Mutating a minibinder against a DUF192 domain

The target was a DUF192 domain-containing protein from Spirochaetota.

Target sequence: MDKPNPTLPTLTLTSGSVKVEVEVADEELERNRGLMFRKTLEDGKGMLFVFDKDERVAFWMKNTSLPLSIAYLGADGTIYQILDLVPFSEEARPSERSVRYALEVPQGWFCRVGLGVGSKFEMPLKR

Starting binder, our first template: MEDKLDFPIEHGGAKNENVKNLTKKQLKSFIKVFEDFLKDPDLSEEDREKTKKNKKMAEERLKKL

A model of the two together, with the target as the first chain:
Amino acid sequence: MDKPNPTLPTLTLTSGSVKVEVEVADEELERNRGLMFRKTLEDGKGMLFVFDKDERVAFWMKNTSLPLSIAYLGADGTIYQILDLVPFSEEARPSERSVRYALEVPQGWFCRVGLGVGSKFEMPLKR
Amino acid sequence: MEDKLDFPIEHGGAKNENVKNLTKKQLKSFIKVFEDFLKDPDLSEEDREKTKKNKKMAEERLKKL
Repeated sequence: MDKPNPTLPTLTLTSGSVKVEVEVADEELERNRGLMFRKTLEDGKGMLFVFDKDERVAFWMKNTSLPLSIAYLGADGTIYQILDLVPFSEEARPSERSVRYALEVPQGWFCRVGLGVGSKFEMPLKR
Repeated sequence: MEDKLDFPIEHGGAKNENVKNLTKKQLKSFIKVFEDFLKDPDLSEEDREKTKKNKKMAEERLKKL
């Protein structure tokens, strides 16, 4: 079906003074759909992907018009890796190690707010 | 029976994607990812076997293209 996710439950992630409001995709169908078919995503908003365990994952931009950046996160919320994603690209972009979360935001957002590899989000989710 | 990848590509993901629906370029991209995963010494035995199966399936399809 060529429809976006419904609006998913949200929470706020924090790293120091930086905040981002995220829709939480924690079920297989939600993660698979992601931000596909979405038309807009404001700075300070994003989608948090929650995996069932620490695992190697990959993302692509199939059916995704939004210019995005992705951060791959460990279970403690540490950013291990940040990638800029090319709209509509069907090239798989793998995590370099096992991760528990991925965070998609407007492209360049991490740099604009001063976050990078080694930055840490407070993760309010149960493990 | 079905030639579907069991691979956690998220965000429009290829998980359960039928290999016959993938282009040559997509198959090559996925095989490169599977090779990368297999180099990871921390990959669980379950995920290692799943990745080997996915890689073999993608490679066999690629030969037919």

None of these binders was made or assayed; every structure and binding effect is a computed prediction.

1. We began with binder asparagine 16 to histidine and aspartate 40 to glutamate. Asn16 had grazed target Glu28, and Asp40 had formed a salt bridge with target Arg56. The modelled interaction got weaker. No reliable pose emerged, leaving the cause open, and the template stayed.

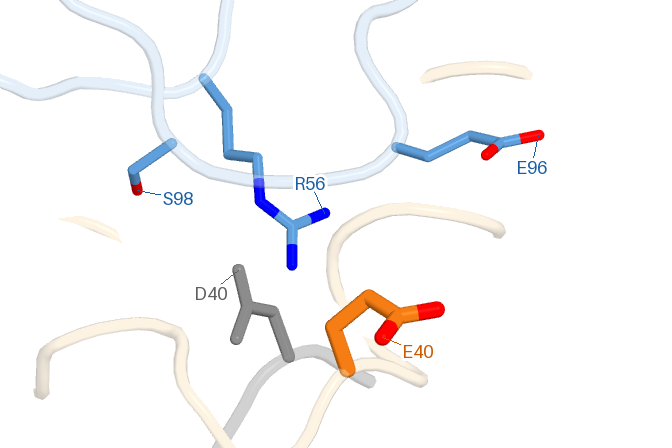
Binder aspartate 40 to glutamate near target Arg56, Glu96 and Ser98, with the old side chain gray, the new one orange and target residues blue. Dashes in these pictures mark polar contacts in a single prediction; the text goes by what most predictions agree on, which may be fewer bonds.

2. Next came isoleucine 9 to alanine, glycine 12 to alanine and aspartate 36 to glutamate. Ile9 had rested on target Ala58 and Trp60, Gly12 had hydrogen-bonded backbone to backbone with target Asn32, and Asp36 had paired with target Arg56. Modelled binding hardly moved, so we kept the template. Ala9 shifted to target Glu55 and Val57, Ala12 bonded to target Trp60, and Glu36 retained the salt bridge. Binder His11 lost contacts while binder Glu17 paired with target Lys62, so gains and losses may have cancelled.

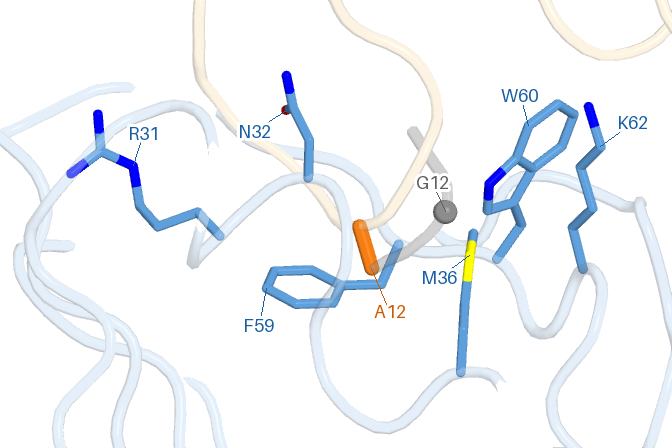
Glycine 12 to alanine near target Asn32, Trp60 and Lys62.

3. This mutant combined aspartate 40 to asparagine with glutamate 46 to isoleucine. Asp40 had paired with target Arg56, while Glu46 had only brushed target Lys53. The result was a weaker modelled interaction, and the template stood. Removing acids near basic target residues may have hurt, but there was no dependable pose to check.

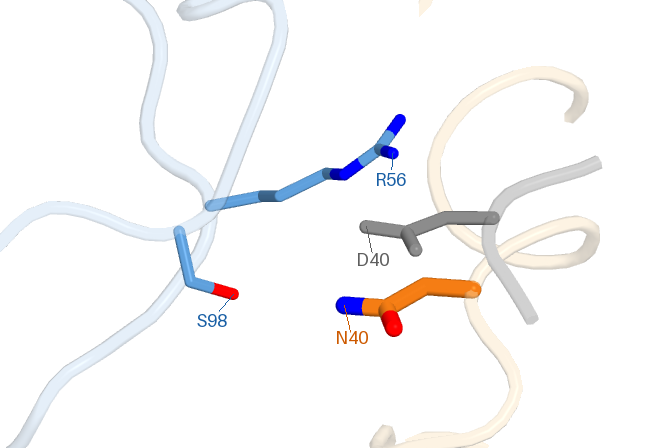
Aspartate 40 to asparagine near target Arg56 and Ser98.

4. We changed proline 8 to threonine, glutamate 10 to glycine and phenylalanine 37 to tryptophan. Loop residues Pro8 and Glu10 had bonded to the backbone of target Ala58; Glu10 had also touched target Phe51 and Phe59 and paired with Arg31. Phe37, in the first helix, had lain against target Arg56, Val57 and Pro94. The modelled interaction got much stronger, and this became the template. The Ala58 bonds survived. Thr8 packed against target Phe51 and Val57 and hydrogen-bonded to Glu55, while Trp37 added a bond to the backbone of target Ser95. These gains apparently outweighed the salt bridges lost at binder positions 10, 36 and 47, though no mutation could be credited alone.

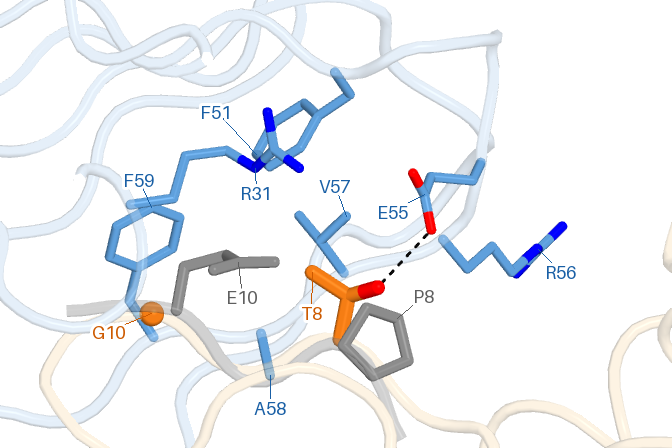
Glutamate 10 to glycine and proline 8 to threonine near target Arg31, Phe51, Glu55 and Ala58.

5. Then we tried isoleucine 9 to valine, tryptophan 37 to methionine and leucine 43 to valine. Ile9 had covered target Ala58, Phe59 and Trp60, Trp37 had held its new contacts, and Leu43 had leaned on target Arg56. Predicted binding weakened, and the mutant was dropped. Val9 kept only Trp60, Met37 kept only Arg56, and Val43 scarcely reached it, suggesting that the smaller side chains covered too little surface.

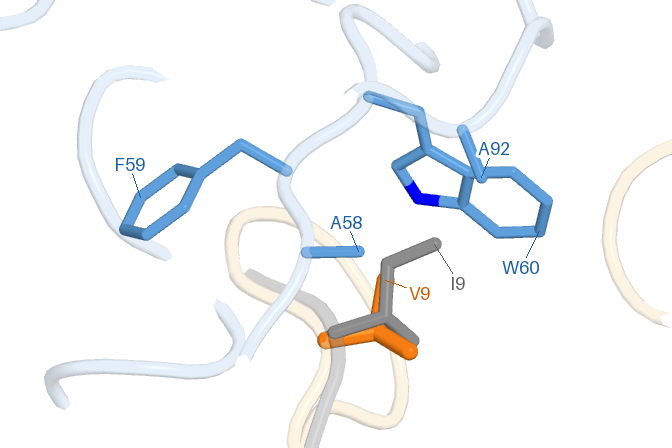
Isoleucine 9 to valine near target Ala58, Phe59 and Trp60.

6. The mutations were lysine 15 to arginine, glutamine 26 to leucine and serine 29 to tryptophan. Lys15 had skimmed target Glu28 and Asn32. Gln26 had touched target Trp60 and hydrogen-bonded to Glu90, and Ser29 had bonded to the backbone of target Ala92. The modelled interaction weakened sharply, leaving the template in place. No trustworthy pose resulted; losing the helix's polar side chains was one possible cause.

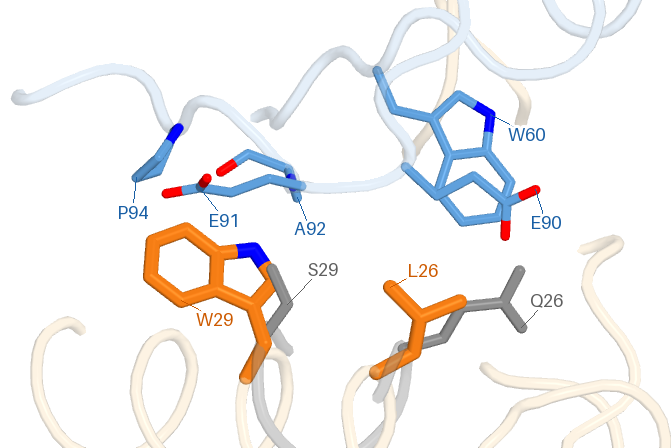
Serine 29 to tryptophan and glutamine 26 to leucine near target Trp60, Glu90 and Ala92.

7. We paired isoleucine 9 to valine with serine 29 to isoleucine, replacing the residues on target Ala58 to Trp60 and on target Ala92, respectively. This mutant was predicted to bind far more weakly and was discarded. Val9 again reached only Trp60, Ile29 touched Ala92 without a hydrogen bond, and binder Gln26 stopped packing against target Glu90. Loop and helix may both have fitted less closely.

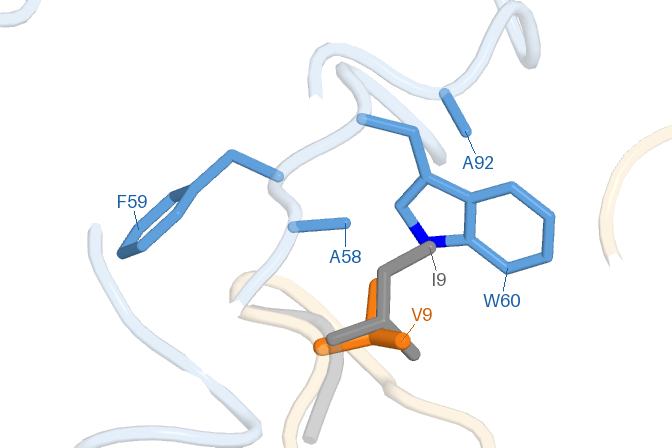
Isoleucine 9 to valine near target Ala58, Trp60 and Ala92.

8. Alanine 14 to glycine came with leucine 22 to phenylalanine. These loop residues had been on the fringe, Ala14 near target Glu28 and Asn32, and Leu22 near target Trp60. The modelled interaction strengthened, giving us a new template. Gly14 bonded through its backbone to Asn32, and Phe22 settled against Trp60. Glycine's flexibility, the added aromatic surface or both could have helped.

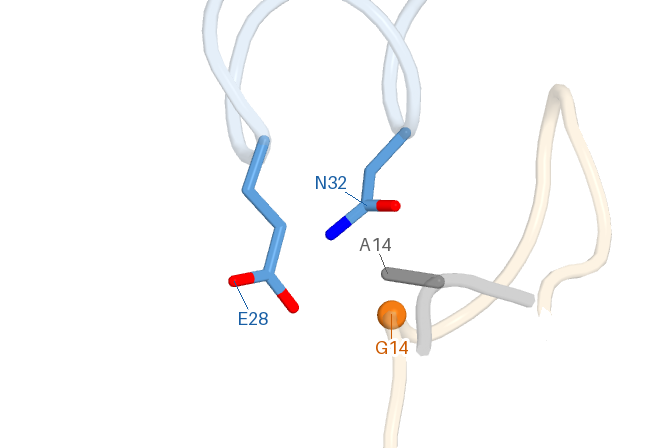
Alanine 14 to glycine near target Glu28 and Asn32.

9. We made isoleucine 9 to leucine and methionine 57 to leucine. Ile9 had packed against target Ala58, Phe59 and Trp60; Met57, in the second helix, had no lasting target contact. Modelled binding grew stronger, and we carried both forward. Leu9 kept the same partners and Leu57 stayed clear of the target. Binder Glu46 gained a salt bridge with target Lys53 and binder Phe7 eased off Ala58, but the contacts offered no clear explanation.

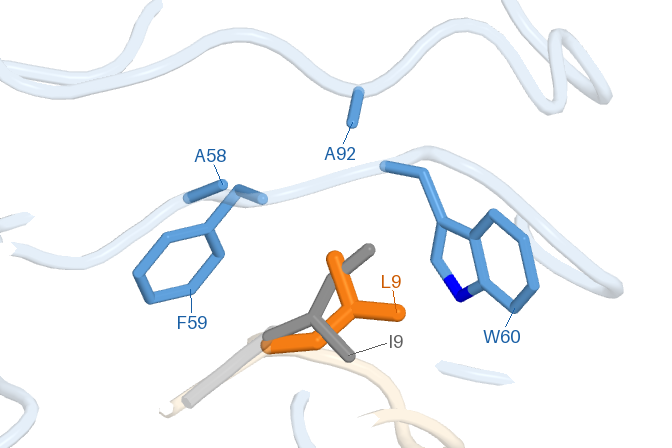
Isoleucine 9 to leucine near target Ala58, Phe59 and Trp60.

10. This mutant carried phenylalanine 30 to alanine, valine 33 to glutamate and aspartate 40 to threonine. Phe30 had lain on target Trp60 and Ala92, Val33 on target Ala92 and Pro94, and Asp40 had paired with target Arg56. A much weaker modelled interaction followed, so the template remained. The pose was uncertain, but stripping the helix's hydrophobic face and removing a salt bridge were plausible causes.

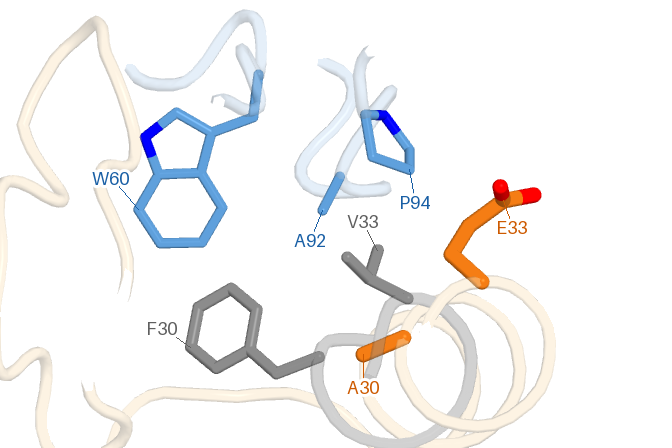
Valine 33 to glutamate and phenylalanine 30 to alanine near target Trp60, Ala92 and Pro94.

11. We tested glycine 12 to phenylalanine and valine 33 to tyrosine. Gly12 had bonded to the backbone of target Asn32, and Val33 had sat against target Ala92 and Pro94. Predicted binding fell steeply, and we kept neither. The mutant found no convincing pose; perhaps one or both rings were too large for their sites.

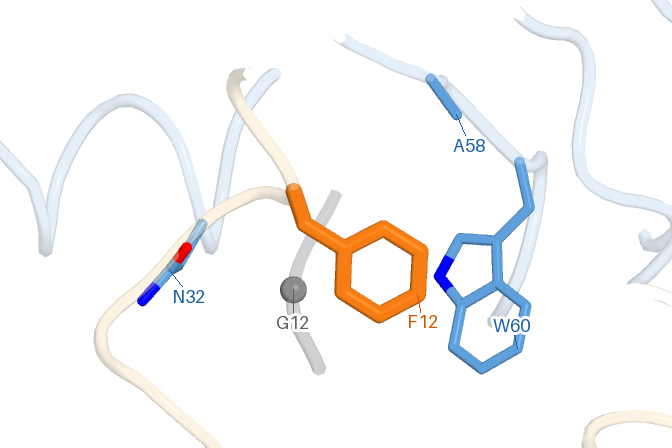
Glycine 12 to phenylalanine, laid onto the template's pose, near target Asn32, Ala58 and Trp60.

12. Leucine 9 to isoleucine was joined by histidine 11 to lysine. Leu9 had covered target Ala58 to Trp60. His11 had nestled among target Gly34, Met36, Phe49, Phe59 and Trp60, with hydrogen bonds including those to target Leu35, Thr64 and Glu104. The modelled interaction came out weaker, and the template held. Ile9 traded Ala58 for target Ala92. Lys11 formed a salt bridge with Glu104 but lost Phe59 and the Leu35 and Thr64 bonds, suggesting that charge could not replace the ring's fit.

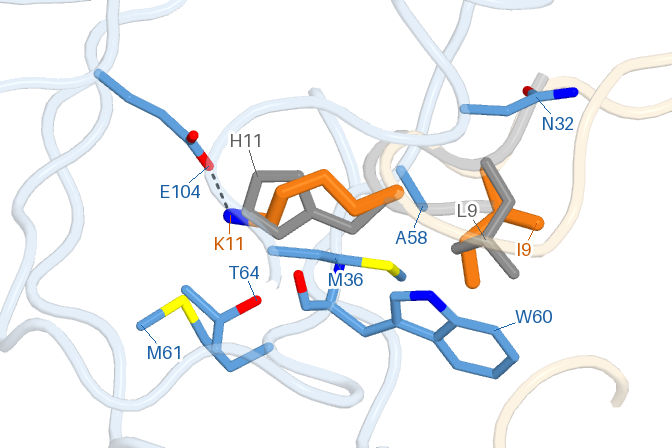
Histidine 11 to lysine and leucine 9 to isoleucine near target Ala58, Trp60, Thr64 and Glu104.

13. We changed leucine 9 to phenylalanine and leucine 43 to glutamate. The former had packed against target Ala58 to Trp60, the latter against target Arg56. Modelled binding was far weaker, and the mutant was set aside. Phe9 added target Ala92, but binder Gly10 lost its backbone bond to Trp60, and Glu43 barely reached Arg56. The larger ring may have displaced the loop.

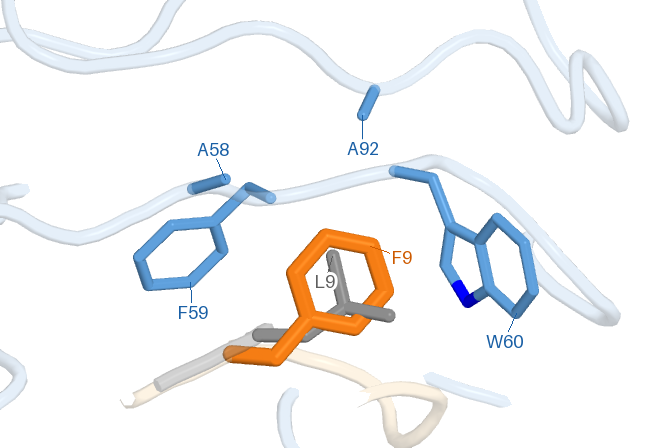
Leucine 9 to phenylalanine near target Phe59, Trp60 and Ala92.

14. Next were glycine 10 to phenylalanine and tryptophan 37 to methionine. Gly10 had bonded to the backbones of target Ala58 and Trp60; Trp37 had engaged target Arg56, Val57, Pro94 and Ser95. The modelled interaction got much weaker, so the template stayed. Phe10 kept its backbone bonds and reached target Phe51, which binder Thr8 lost, while Met37 only grazed Arg56. Crowding in the loop, the missing indole ring or both were likely responsible.

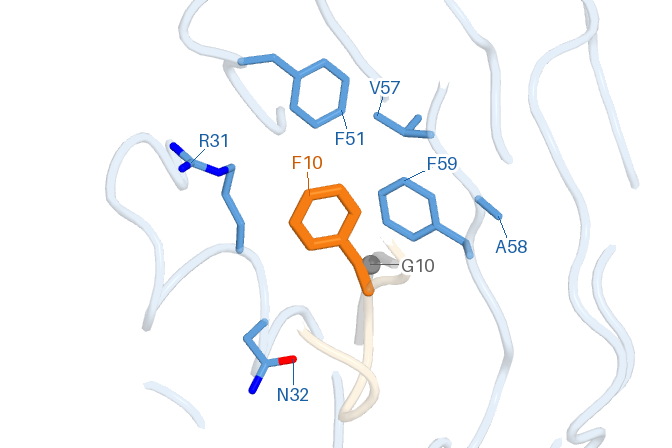
Glycine 10 to phenylalanine near target Arg31, Phe51 and Phe59.

15. Serine 29 to phenylalanine accompanied leucine 43 to glutamine. Ser29 had bonded to target Ala92, and Leu43 had rested on target Arg56. The modelled interaction was essentially unchanged, and we retained the template. Gln43 largely left Arg56, while Phe29 lay against target Glu90 and Glu91. This packing may have offset the lost bond, so neither original contact seemed indispensable.

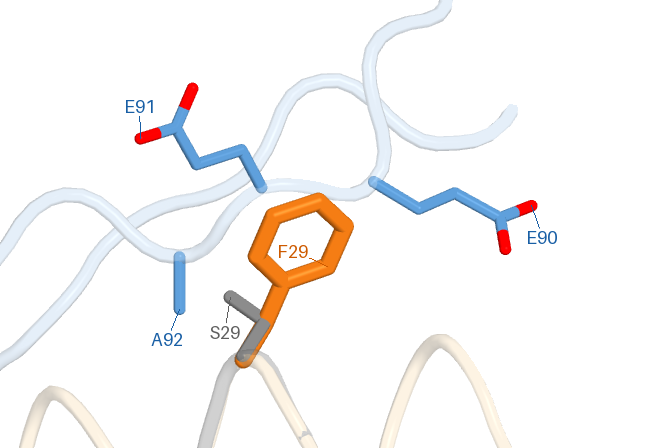
Serine 29 to phenylalanine near target Glu90, Glu91 and Ala92.

16. We tried histidine 11 to asparagine and aspartate 40 to phenylalanine. His11 had filled the site between target Met36, Phe49 and Phe59, and Asp40 had paired with target Arg56. Predicted binding got weaker, and neither was kept. Asn11 preserved most hydrogen bonds but lost target Gly34, Met36, Phe49 and Thr64, so it probably underfilled the site. Phe40 touched target Arg56 and Glu96, while binder Asp42 took over the salt bridge.

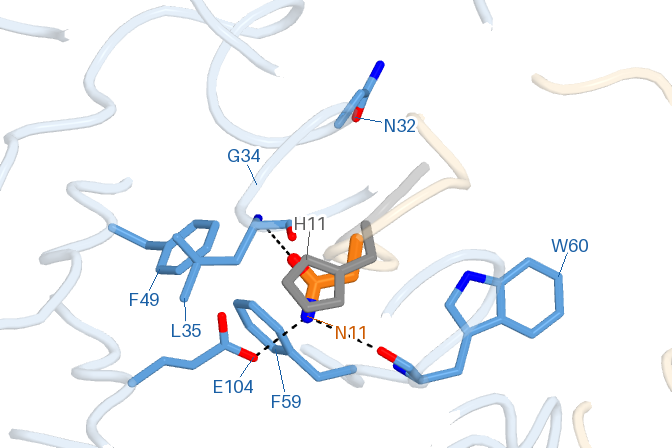
Histidine 11 to asparagine near target Leu35, Phe49, Phe59 and Glu104.

17. The mutations were phenylalanine 7 to arginine and serine 29 to glutamine. Phe7 had just brushed target Ala58, and Ser29 had bonded to target Ala92. The modelled interaction weakened greatly, and the template stood. Gln29 kept that bond and touched target Glu91. Arg7 paired with target Glu55, but binder Thr8 lost Glu55 and target Phe51, and binder Leu9 lost target Phe59. The new salt bridge may have pulled the loop out of place.

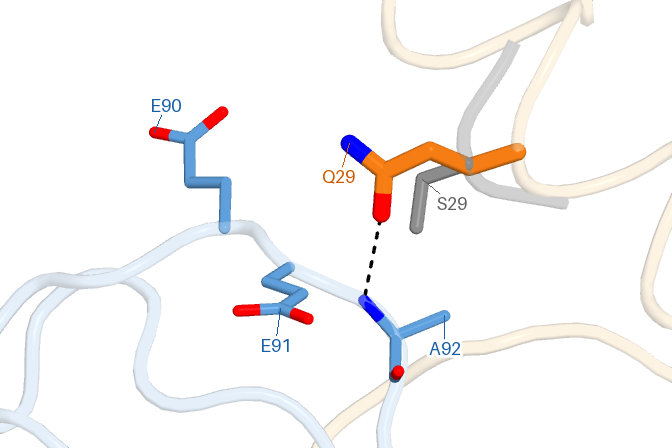
Serine 29 to glutamine near target Glu90, Glu91 and Ala92.

18. We made leucine 9 to serine and lysine 15 to serine. Leu9 had covered target Ala58 to Trp60, while Lys15 had skimmed target Glu28. Modelled binding became much weaker, and the mutant was dropped. Ser15 remained peripheral, Ser9 barely met the target, and binder Gly10 lost its Trp60 bond. A small polar residue at position 9 probably supported this loop poorly.

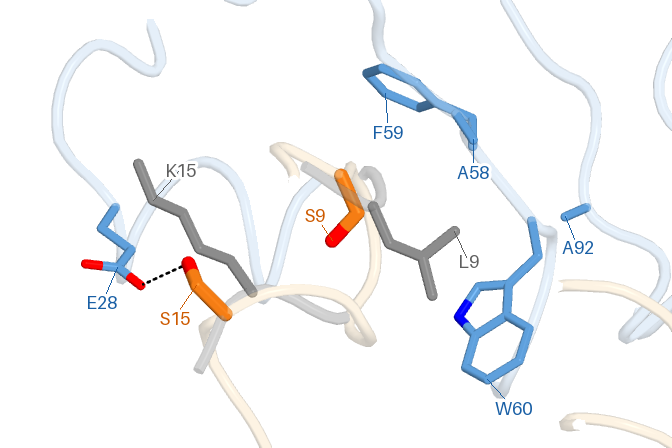
Leucine 9 to serine and lysine 15 to serine near target Glu28, Phe59 and Trp60.

The best design was mutant 9, which also carried the mutations of mutants 4 and 8. It had a confidently modelled interface and far stronger predicted binding than the starting binder.

Final sequence: MEDKLDFTLGHGGGKNENVKNFTKKQLKSFIKVFEDWLKDPDLSEEDREKTKKNKKLAEERLKKL

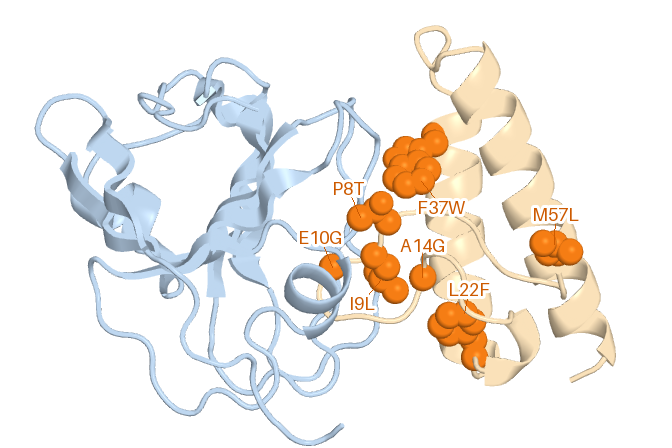
The final complex, with the target pale blue, the binder pale orange and side chains that differ from the start as orange spheres.

Although mutations always came in groups, the predictions favored a binder loop bonded along the backbone of target Ala58 to Trp60. It did best with a small hydroxyl-bearing Thr8, a hydrophobic Leu9, a compact Gly10 and Gly12, and His11 supplying both a ring and hydrogen bonds between target Phe49, Phe59 and Glu104. Beyond it, they favored a flexible Gly14, aromatic Phe22 and Phe30 on target Trp60, polar Gln26 at target Glu90, a modest Val33 on target Pro94, and a broad Trp37 and acidic Asp40 at target Arg56. Binder positions 29 and 43 allowed some latitude. The predictions argued against bulky rings at binder positions 9, 10, 12 and 33, against replacing His11, Trp37 or Asp40, and against gaining a salt bridge at the expense of the loop's fit.